Interviewer: We start from a 93-residue minibinder: SDDELREKLSTLIAVGKAEQRLAKRAARAGDDRRFERLARNVAEDAELFIPAARALLRDPDNRGDLESLKEEFFLLKFAVKDLVKAYRARRAS

Its target is a Campylobacter CAAX protease, possibly just one domain: MITNKIIRDINNLLSRERLKYYNDSIEEHDRNLNLIAQITPNMAMIEISIRNIVDFYLKQEIRSDWIVDPINEYIRNEKENIDSRFKSSQLTHEQYLSNFSFGKIVHLALSEEYNLGKEIFTNLNLLDFTKYSKSNKNSYIYDNKKNNFDDIQKTEIILKLLLTIRNRCYHWENLLKTRTGNHNRKYPRITTNFKDVPKIETKINKDNFKSTYIGIDPSKIDAFLYDILNIFLLGVKSNFSRAQQ

Backbone model:
């Protein structure tokens, strides 16, 4: 039994169960927290940027007050969740937007109704997933044929990876661990499973799908977030921007 | 429907909890460093999956988090597969 005096020991405050995930090492635990602290500003700026881009296009295409006066039931349900949390229905649009679930913002962006997949990121011709893990490819398999990712597919992959990184940061989970696969190969635990058909496909056969996994190695998380913010949101590599027009 | 999603999530949470309990027991029995590490990977992946699944039960309209949850469940399934493979290899030797 832990007493009040004994609970003030760092091993009890962190719990033995948590420390076992770090090889019983407070230093390994701290190394993970330092990584989270290092990447959090860029993760936050990316999230804010994506919310503002989605908001810009929904205001332009639908209405400036699309949350305050919800344009569909999906948005109304999230507004009601926010109202319940704050005990108020008098929040500003900006307050609603900042409190809107990020997972729901991503869903709105990828939805067929709004289809913002080409609007979120720029410079996607420069995206090379192999930069972030040797196990990655820039293509997927359908009907035993290689197909390069198009910009909408790249956007989907990026947004799913961002959600995973953000959710693990939010829960202070171990970002440094990898997964061991067949033949003791190391794979990232930040990963997404991609399945799709090429745009030129005239019929869809579900037996022709093959999973393609795109992941981010722990040592590459910071580089990935840096590139998303600076190249693919802000467009700092502008030497290539003329080719996009 | 929301009711179908809620029922499926509840089932997956129960499966995840059972797998987590078995993995924690396997890790404590630890007479093999590789087997213990694989068991800990299952326990870790369940610890990511179960709270995320419970959060989605409370707000099933969060379709983005549903997609993220599918990836967490995939990781849990892979961890279990690796542990089962290691268990079978120990029995064969």
């Amino acid at each position: 039994m832990i007493t009040n005096k004994i609970i003030r020991d760092i091993n009890n405050l962190l719990s033995r169960e948590r420390l076992k995930y770090y090889n019983d090492s407070i230093e390994e635990h701290d190394r993970n927290l330092n990584l989270i602290a290092q990447i959090t500003p860029n993760m936050a700026m990316i999230e804010i940027s994506i919310r503002n881009i989605v908001d810009f296009y929904l205001k332009q295409e639908i209405r400036s007050d699309w949350i305050v006066d919800p344009i569909n039931e999906y948005i109304r349900n999230e507004k009601e969740n926010i109202d319940s949390r704050f005990k108020s229905s008098q929040l500003t649009h900006e307050q609603y937007l900042s409190n809107f679930s990020f997972g729901k913002i991503v869903h709105l962006a990828l939805s067929e109704e709004y289809n913002l997949g080409k609007e979120i990121f720029t410079n996607l011709n420069l995206l090379d997933f192999t930069k972030y893990s040797k196990s990655n490819k820039n293509s997927y398999i359908y009907d035993n044929k290689k197909n390069n990712f198009d910009d909408i597919q790249k956007t989907e992959i990026i947004l799913k990876l961002l959600l995973t990184i953000r959710n693990r940061c939010y829960h202070w989970e171990n970002l440094l661990k990898t997964r061991t696969g067949n033949h003791n190969r190391k794979y990232p635990r930040i990963t997404t499973n991609f399945k799709d058909v090429p745009k030129i496909e005239t019929k869809i056969n579900k037996d022709n799908f093959k999973s393609t996994y795109i992941g981010i190695d722990p040592s590459k998380i910071d580089a990935f977030l840096y590139d998303i913010l600076n190249i693919f949101l802000l467009g700092v590599k502008s030497n290539f921007s003329r080719a996009q027009q | 429907s929301d009711d179908e999603l809620r029922e499926k999530l509840s089932t997956l949470i129960a499966v995840g909890k059972a797998e987590q309990r078995l993995a924690k027991r396997a890790a404590r029995a630890g007479d093999d460093r590789r087997f213990e590490r694989l068991a800990r990977n299952v326990a870790e992946d369940a610890e990511l999956f179960i709270p995320a699944a419970r959060a989605l039960l409370r707000d099933p309209d969060n379709r983005g988090d549903l997609e993220s949850l599918k990836e967490e469940f995939f990781l849990l399934k892979f961890a279990v597969k690796d542990l089962v493979k290691a268990y079978r290899a120990r029995r064969a030797s």

How does the binder sit?

Designer: It has no reliable predicted placement. Nothing here is measured; structures and outcomes alike are computed. Each mutant is made from, and compared with, the best design so far, called the template.

Interviewer: What are R34K, E71D and D82L together likely to do to binding?

Designer: Likely enhance it greatly, and this mutant becomes the template. It has a defined pose, in which D71, on binder helix 3, rests against target T192 and hydrogen-bonds to it and to the backbone of target N193. Binder K34, on helix 2, and L82, on helix 3, make no lasting contact. That points to the short aspartate, but the three substitutions come together and share the credit.

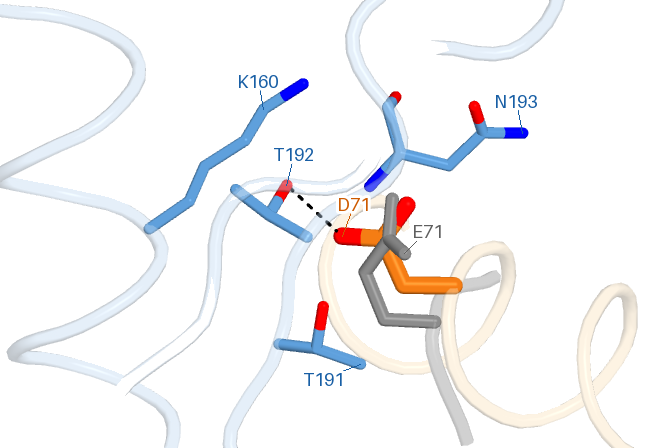
E71D near target K160, T191, T192 and N193, with the old side chain gray, the new one orange and target residues blue. Dashes in these pictures mark polar contacts in a single prediction; the text follows the consensus of the predictions, so the two can differ.

Interviewer: Is the A55R mutant going to bind worse?

Designer: No, it is predicted to bind better, so R55 joins the template. Alanine on helix 2 only grazes target H171. Arginine lies against that histidine and forms a salt bridge with target E173, so both its reach and its positive charge probably help.

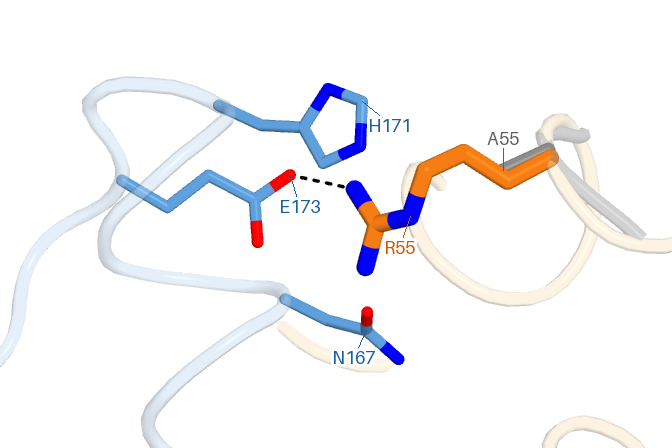
A55R with target N167, H171 and E173.

Interviewer: Would you expect K8W, D59N and E72P to destabilise the complex?

Designer: Yes, likely severely, and the pose becomes uncertain. Binder K8, on helix 1, has no regular partner, but loop residue D59 forms a salt bridge with target K104, and E72 on helix 3 forms one with target R168. Both acidic charges go, and proline tends to break helices. Any of this could contribute.

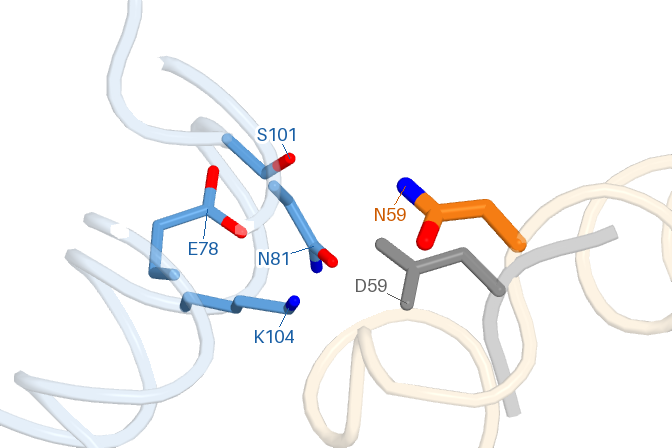
D59N laid onto the template's pose, with target E78, N81, S101 and K104.

Interviewer: Assuming the K34R mutant were built, would it beat the template?

Designer: Probably not; they'd be about even, so K34 stays. Neither side chain keeps in contact with the target. Since this reverses an earlier substitution, K34R probably contributes little to the first gain.

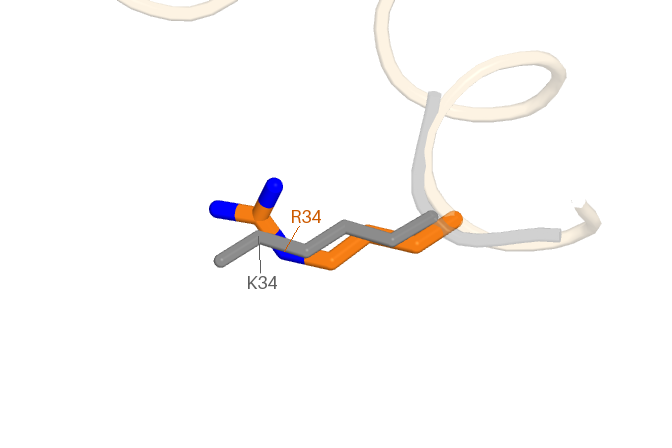
K34R, with no target residue close enough to draw.

Interviewer: Say we engineered in R55N, D59Q and D71Y. Gain, loss, or no real change in binding?

Designer: A large predicted loss, leaving no dependable placement. The mutant gives up the charges that pair with target E173 and K104, and puts a bulky ring where aspartate hydrogen-bonds to target T192 and N193. Three separate patches change, so I can't single one out.

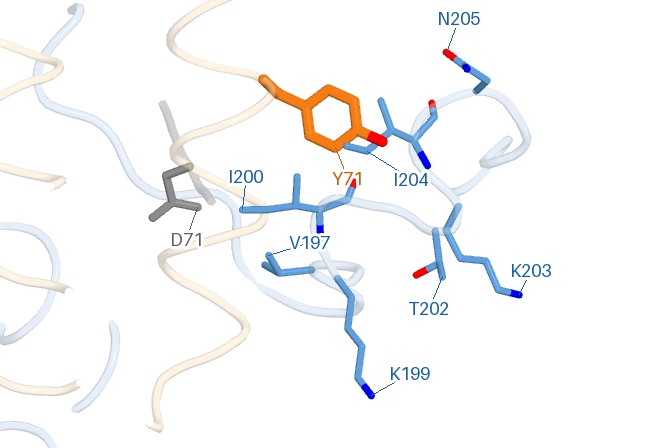
D71Y laid onto the template's pose, with target residues including V197, K199, I200 and I204.

Interviewer: What are E44S, E47F and R55Q likely to do to binding?

Designer: Likely diminish it sharply, with no clear pose. All three are on helix 2. In the template, E44 forms salt bridges with target K177 and R189, E47 leans on target Y21, and R55 pairs with target E173. Serine and glutamine are neutral, so lost charge pairing is a plausible cause, though the phenylalanine may also matter.

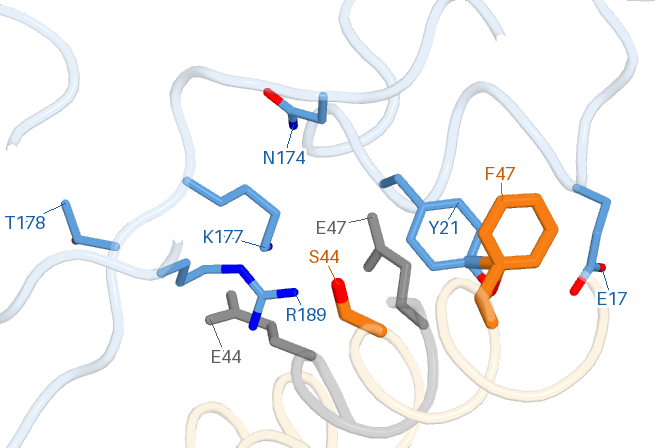
E44S and E47F with target residues including Y21, K177 and R189.

Interviewer: Is the mutant with R33Y, E47V and D59Q going to bind worse?

Designer: Yes, worse in the prediction. On helix 2, Y33 gains a hydrogen bond to target N184 where arginine has no partner, and V47 still touches target Y21. Binder Q59 escapes the nearby negative charge of target E78 but loses the salt bridge to target K104. Binder D61 takes up that lysine and leaves target Y74. The reshuffled loop contacts may be the cost, but no substitution is isolated.

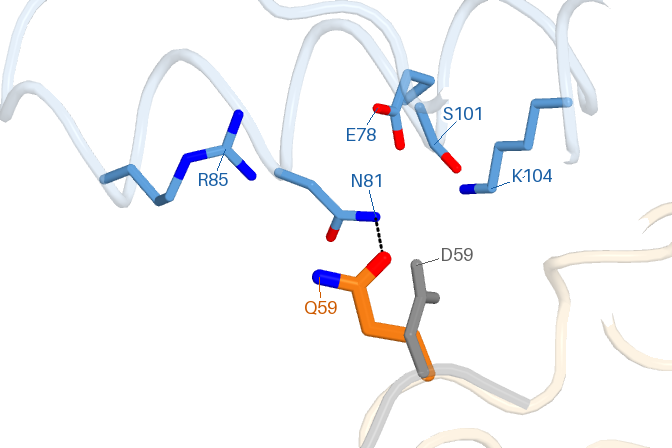
D59Q with target E78, N81, R85, S101 and K104.

Interviewer: Would you expect D71L to destabilise the complex?

Designer: Yes, it is likely destabilised. Leucine fits against target T191 and T192, but aspartate's hydrogen bonds to target T192 and N193 vanish, as does the one from binder S68 to target T164. This single substitution suggests that nonpolar contact cannot replace hydrogen bonding at this target strand.

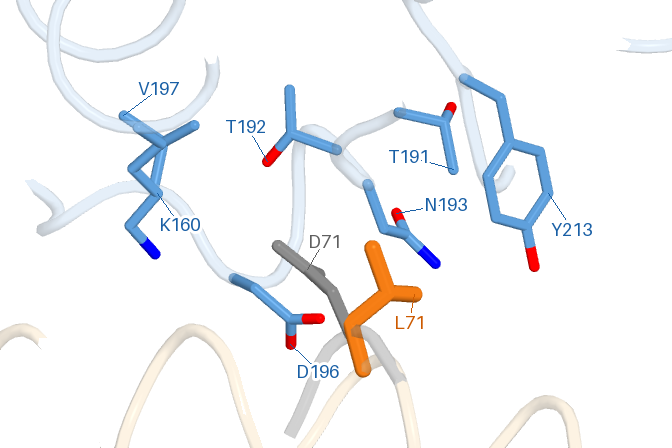
D71L with target residues including T191, T192 and N193.

Interviewer: If a mutant with K8Q, D65E and D71Q were built, would it beat the template?

Designer: Probably not; it would fall short. Binder position 8 remains unengaged. On helix 3, E65 keeps the hydrogen bond to target N167 and adds contact with target L163. Binder Q71 touches target T192, but the same hydrogen bonds disappear as with leucine, including that of binder S68. Polarity alone may therefore be insufficient at 71, although the other substitutions cloud the comparison.

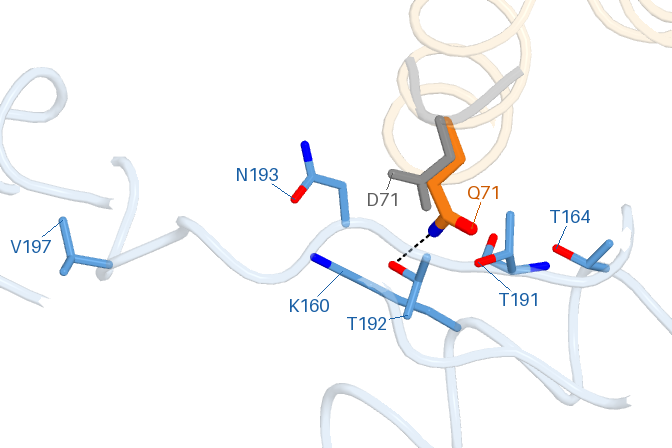
D71Q with target residues including T164, T192 and N193.

Interviewer: Say we introduced N41L, R63D and L75F. Gain, loss, or no real change?

Designer: A heavy loss is predicted, and the binder's position is unresolved. In the template, N41 on helix 2 lies against target R179 and hydrogen-bonds to target R189 and the T180 backbone, bonds a leucine side chain cannot make. On helix 3, R63 rests on target Y74 and H107, and L75 on target T191. Lost hydrogen bonds, a shorter side chain of opposite charge and extra bulk are all candidates.

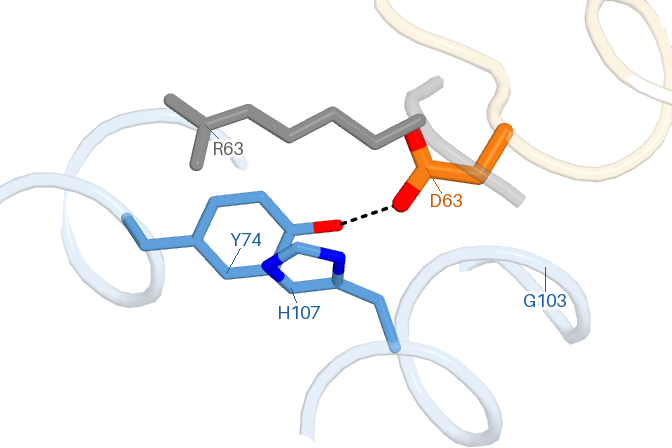
R63D with target Y74, G103 and H107.

Interviewer: What are E47R, L48E and F74E likely to do to binding?

Designer: Likely diminish it greatly, though the contacts don't explain why. Binder R47 still meets target Y21, and position 74 on helix 3 merely brushes target K195 instead of N193. On helix 2, L48 nestles against target R168 and R189, and glutamate forms salt bridges with both. Binder R55 even gains a hydrogen bond to target H171, and binder L75 reaches target R179. Perhaps stripping water from the new charge at 48 costs more than its salt bridges repay.

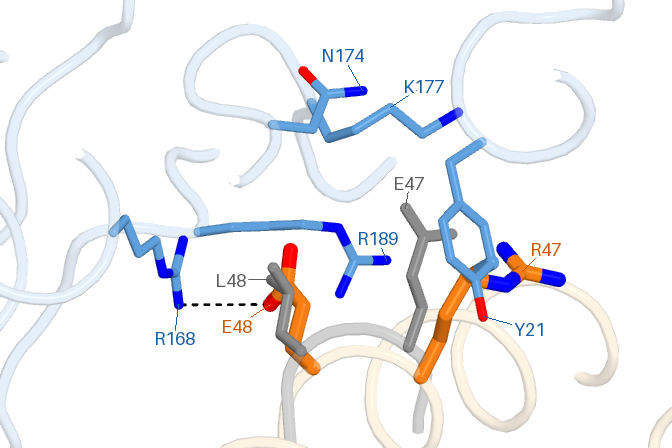
L48E and E47R with target Y21, R168, N174, K177 and R189.

Interviewer: Is the D61N mutant going to bind worse?

Designer: No, it is expected to bind about equally, and the template keeps D61. This loop residue trades contact with target Y74 for contact and a hydrogen bond with target N77. Its charge appears dispensable.

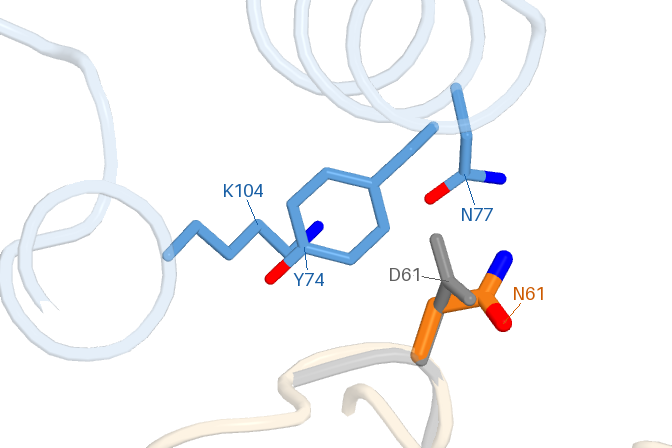
D61N with target Y74, N77 and K104.

Interviewer: Would you expect G64Q, D65W and F74Y to destabilise the complex?

Designer: Yes, likely by a lot, with no trustworthy pose remaining. On the template's helix 3, G64 makes a backbone-to-backbone hydrogen bond with target G103, D65 hydrogen-bonds to target N167, and F74 hardly reaches the target. Larger side chains at 64 and 65 may prevent this close approach, but their effects aren't separated.

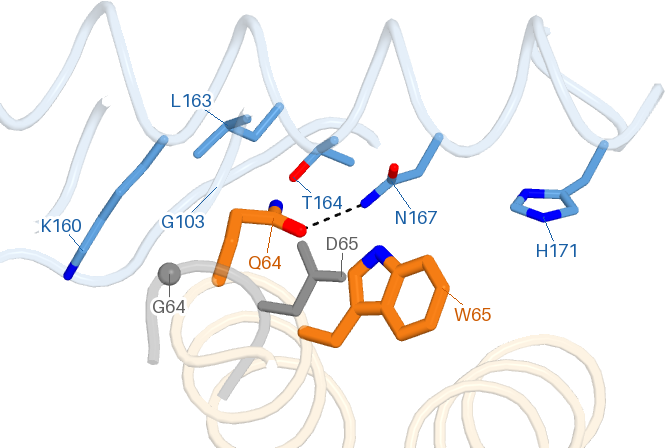
G64Q and D65W with target residues including G103, L163, T164 and N167.

Interviewer: Assuming the D45E mutant were built, would it outdo the template?

Designer: Probably not; it would fall short. This helix 2 residue keeps its salt bridge with target R189 and now also presses against it. Binder L75 gains contact with target R179, while binder R37 stops resting on target T180 and hydrogen-bonds to target N184. The contacts give no obvious cause, though the extra methylene may disturb the fit nearby.

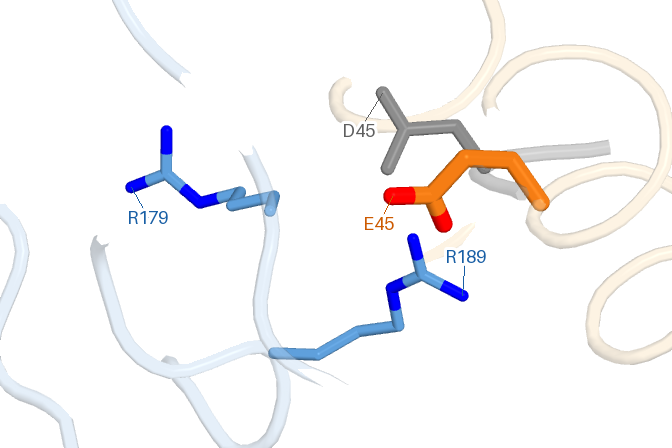
D45E with target R179 and R189.

Interviewer: Say we combined D45E, D65L and F73V. Gain, loss, or no real change?

Designer: A large computed loss, without a settled pose. D45E is unfavourable alone, and leucine at 65 cannot keep the side-chain hydrogen bond to target N167. Binder F73, on helix 3, has no persistent target contact, but valine might weaken the binder's own fold. Either added substitution could deepen the loss.

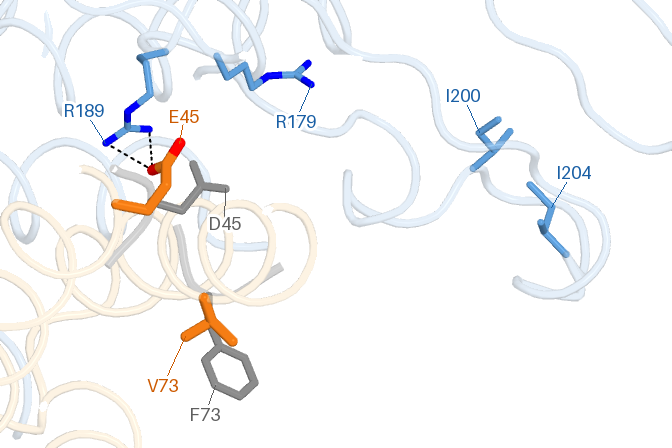
D45E and F73V with target R179, R189, I200 and I204.

Interviewer: Which design comes out best overall?

Designer: The one carrying R34K, A55R, E71D and D82L, predicted to be far better than the start, with a well-defined interface: SDDELREKLSTLIAVGKAEQRLAKRAARAGDDRKFERLARNVAEDAELFIPAARRLLRDPDNRGDLESLKDEFFLLKFAVKLLVKAYRARRAS

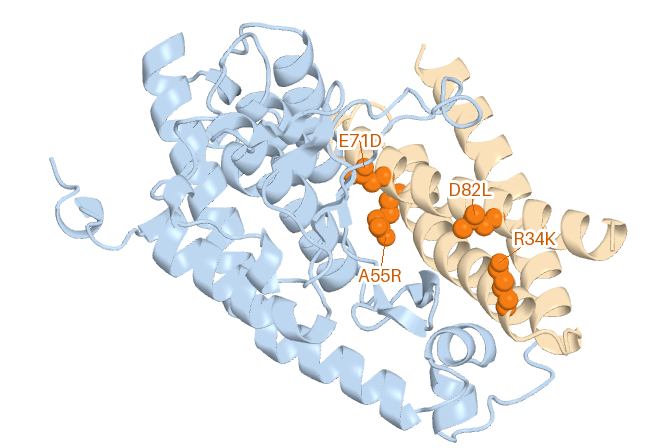
The whole final complex, with the target pale blue, the binder pale orange and side chains that differ from the start as orange spheres.

Interviewer: So what does this target want from a binder?

Designer: The predictions favour a largely polar, charge-matched face on helices 2 and 3 and the loop between them. Single substitutions give the best support: aspartate at 71 to hydrogen-bond with target T192 and N193, arginine at 55 to reach target H171 and E173, and the shorter acid, aspartate, at 45 for target R189.

Contacts and combined substitutions suggest more tentatively keeping acids at 44, 59 and 72 opposite the target's basic residues, hydrogen-bonding side chains at 37, 41, 65 and 68, leucines at 48 and 75, arginine at 63 against the target's rings, and glycine at 64 where the backbones meet.

The predictions disfavour swapping the short hydrogen-bonding residues for longer or greasy ones, and hint against proline in helix 3 or a charge at 48. Extra contacts alone do not ensure better predicted binding.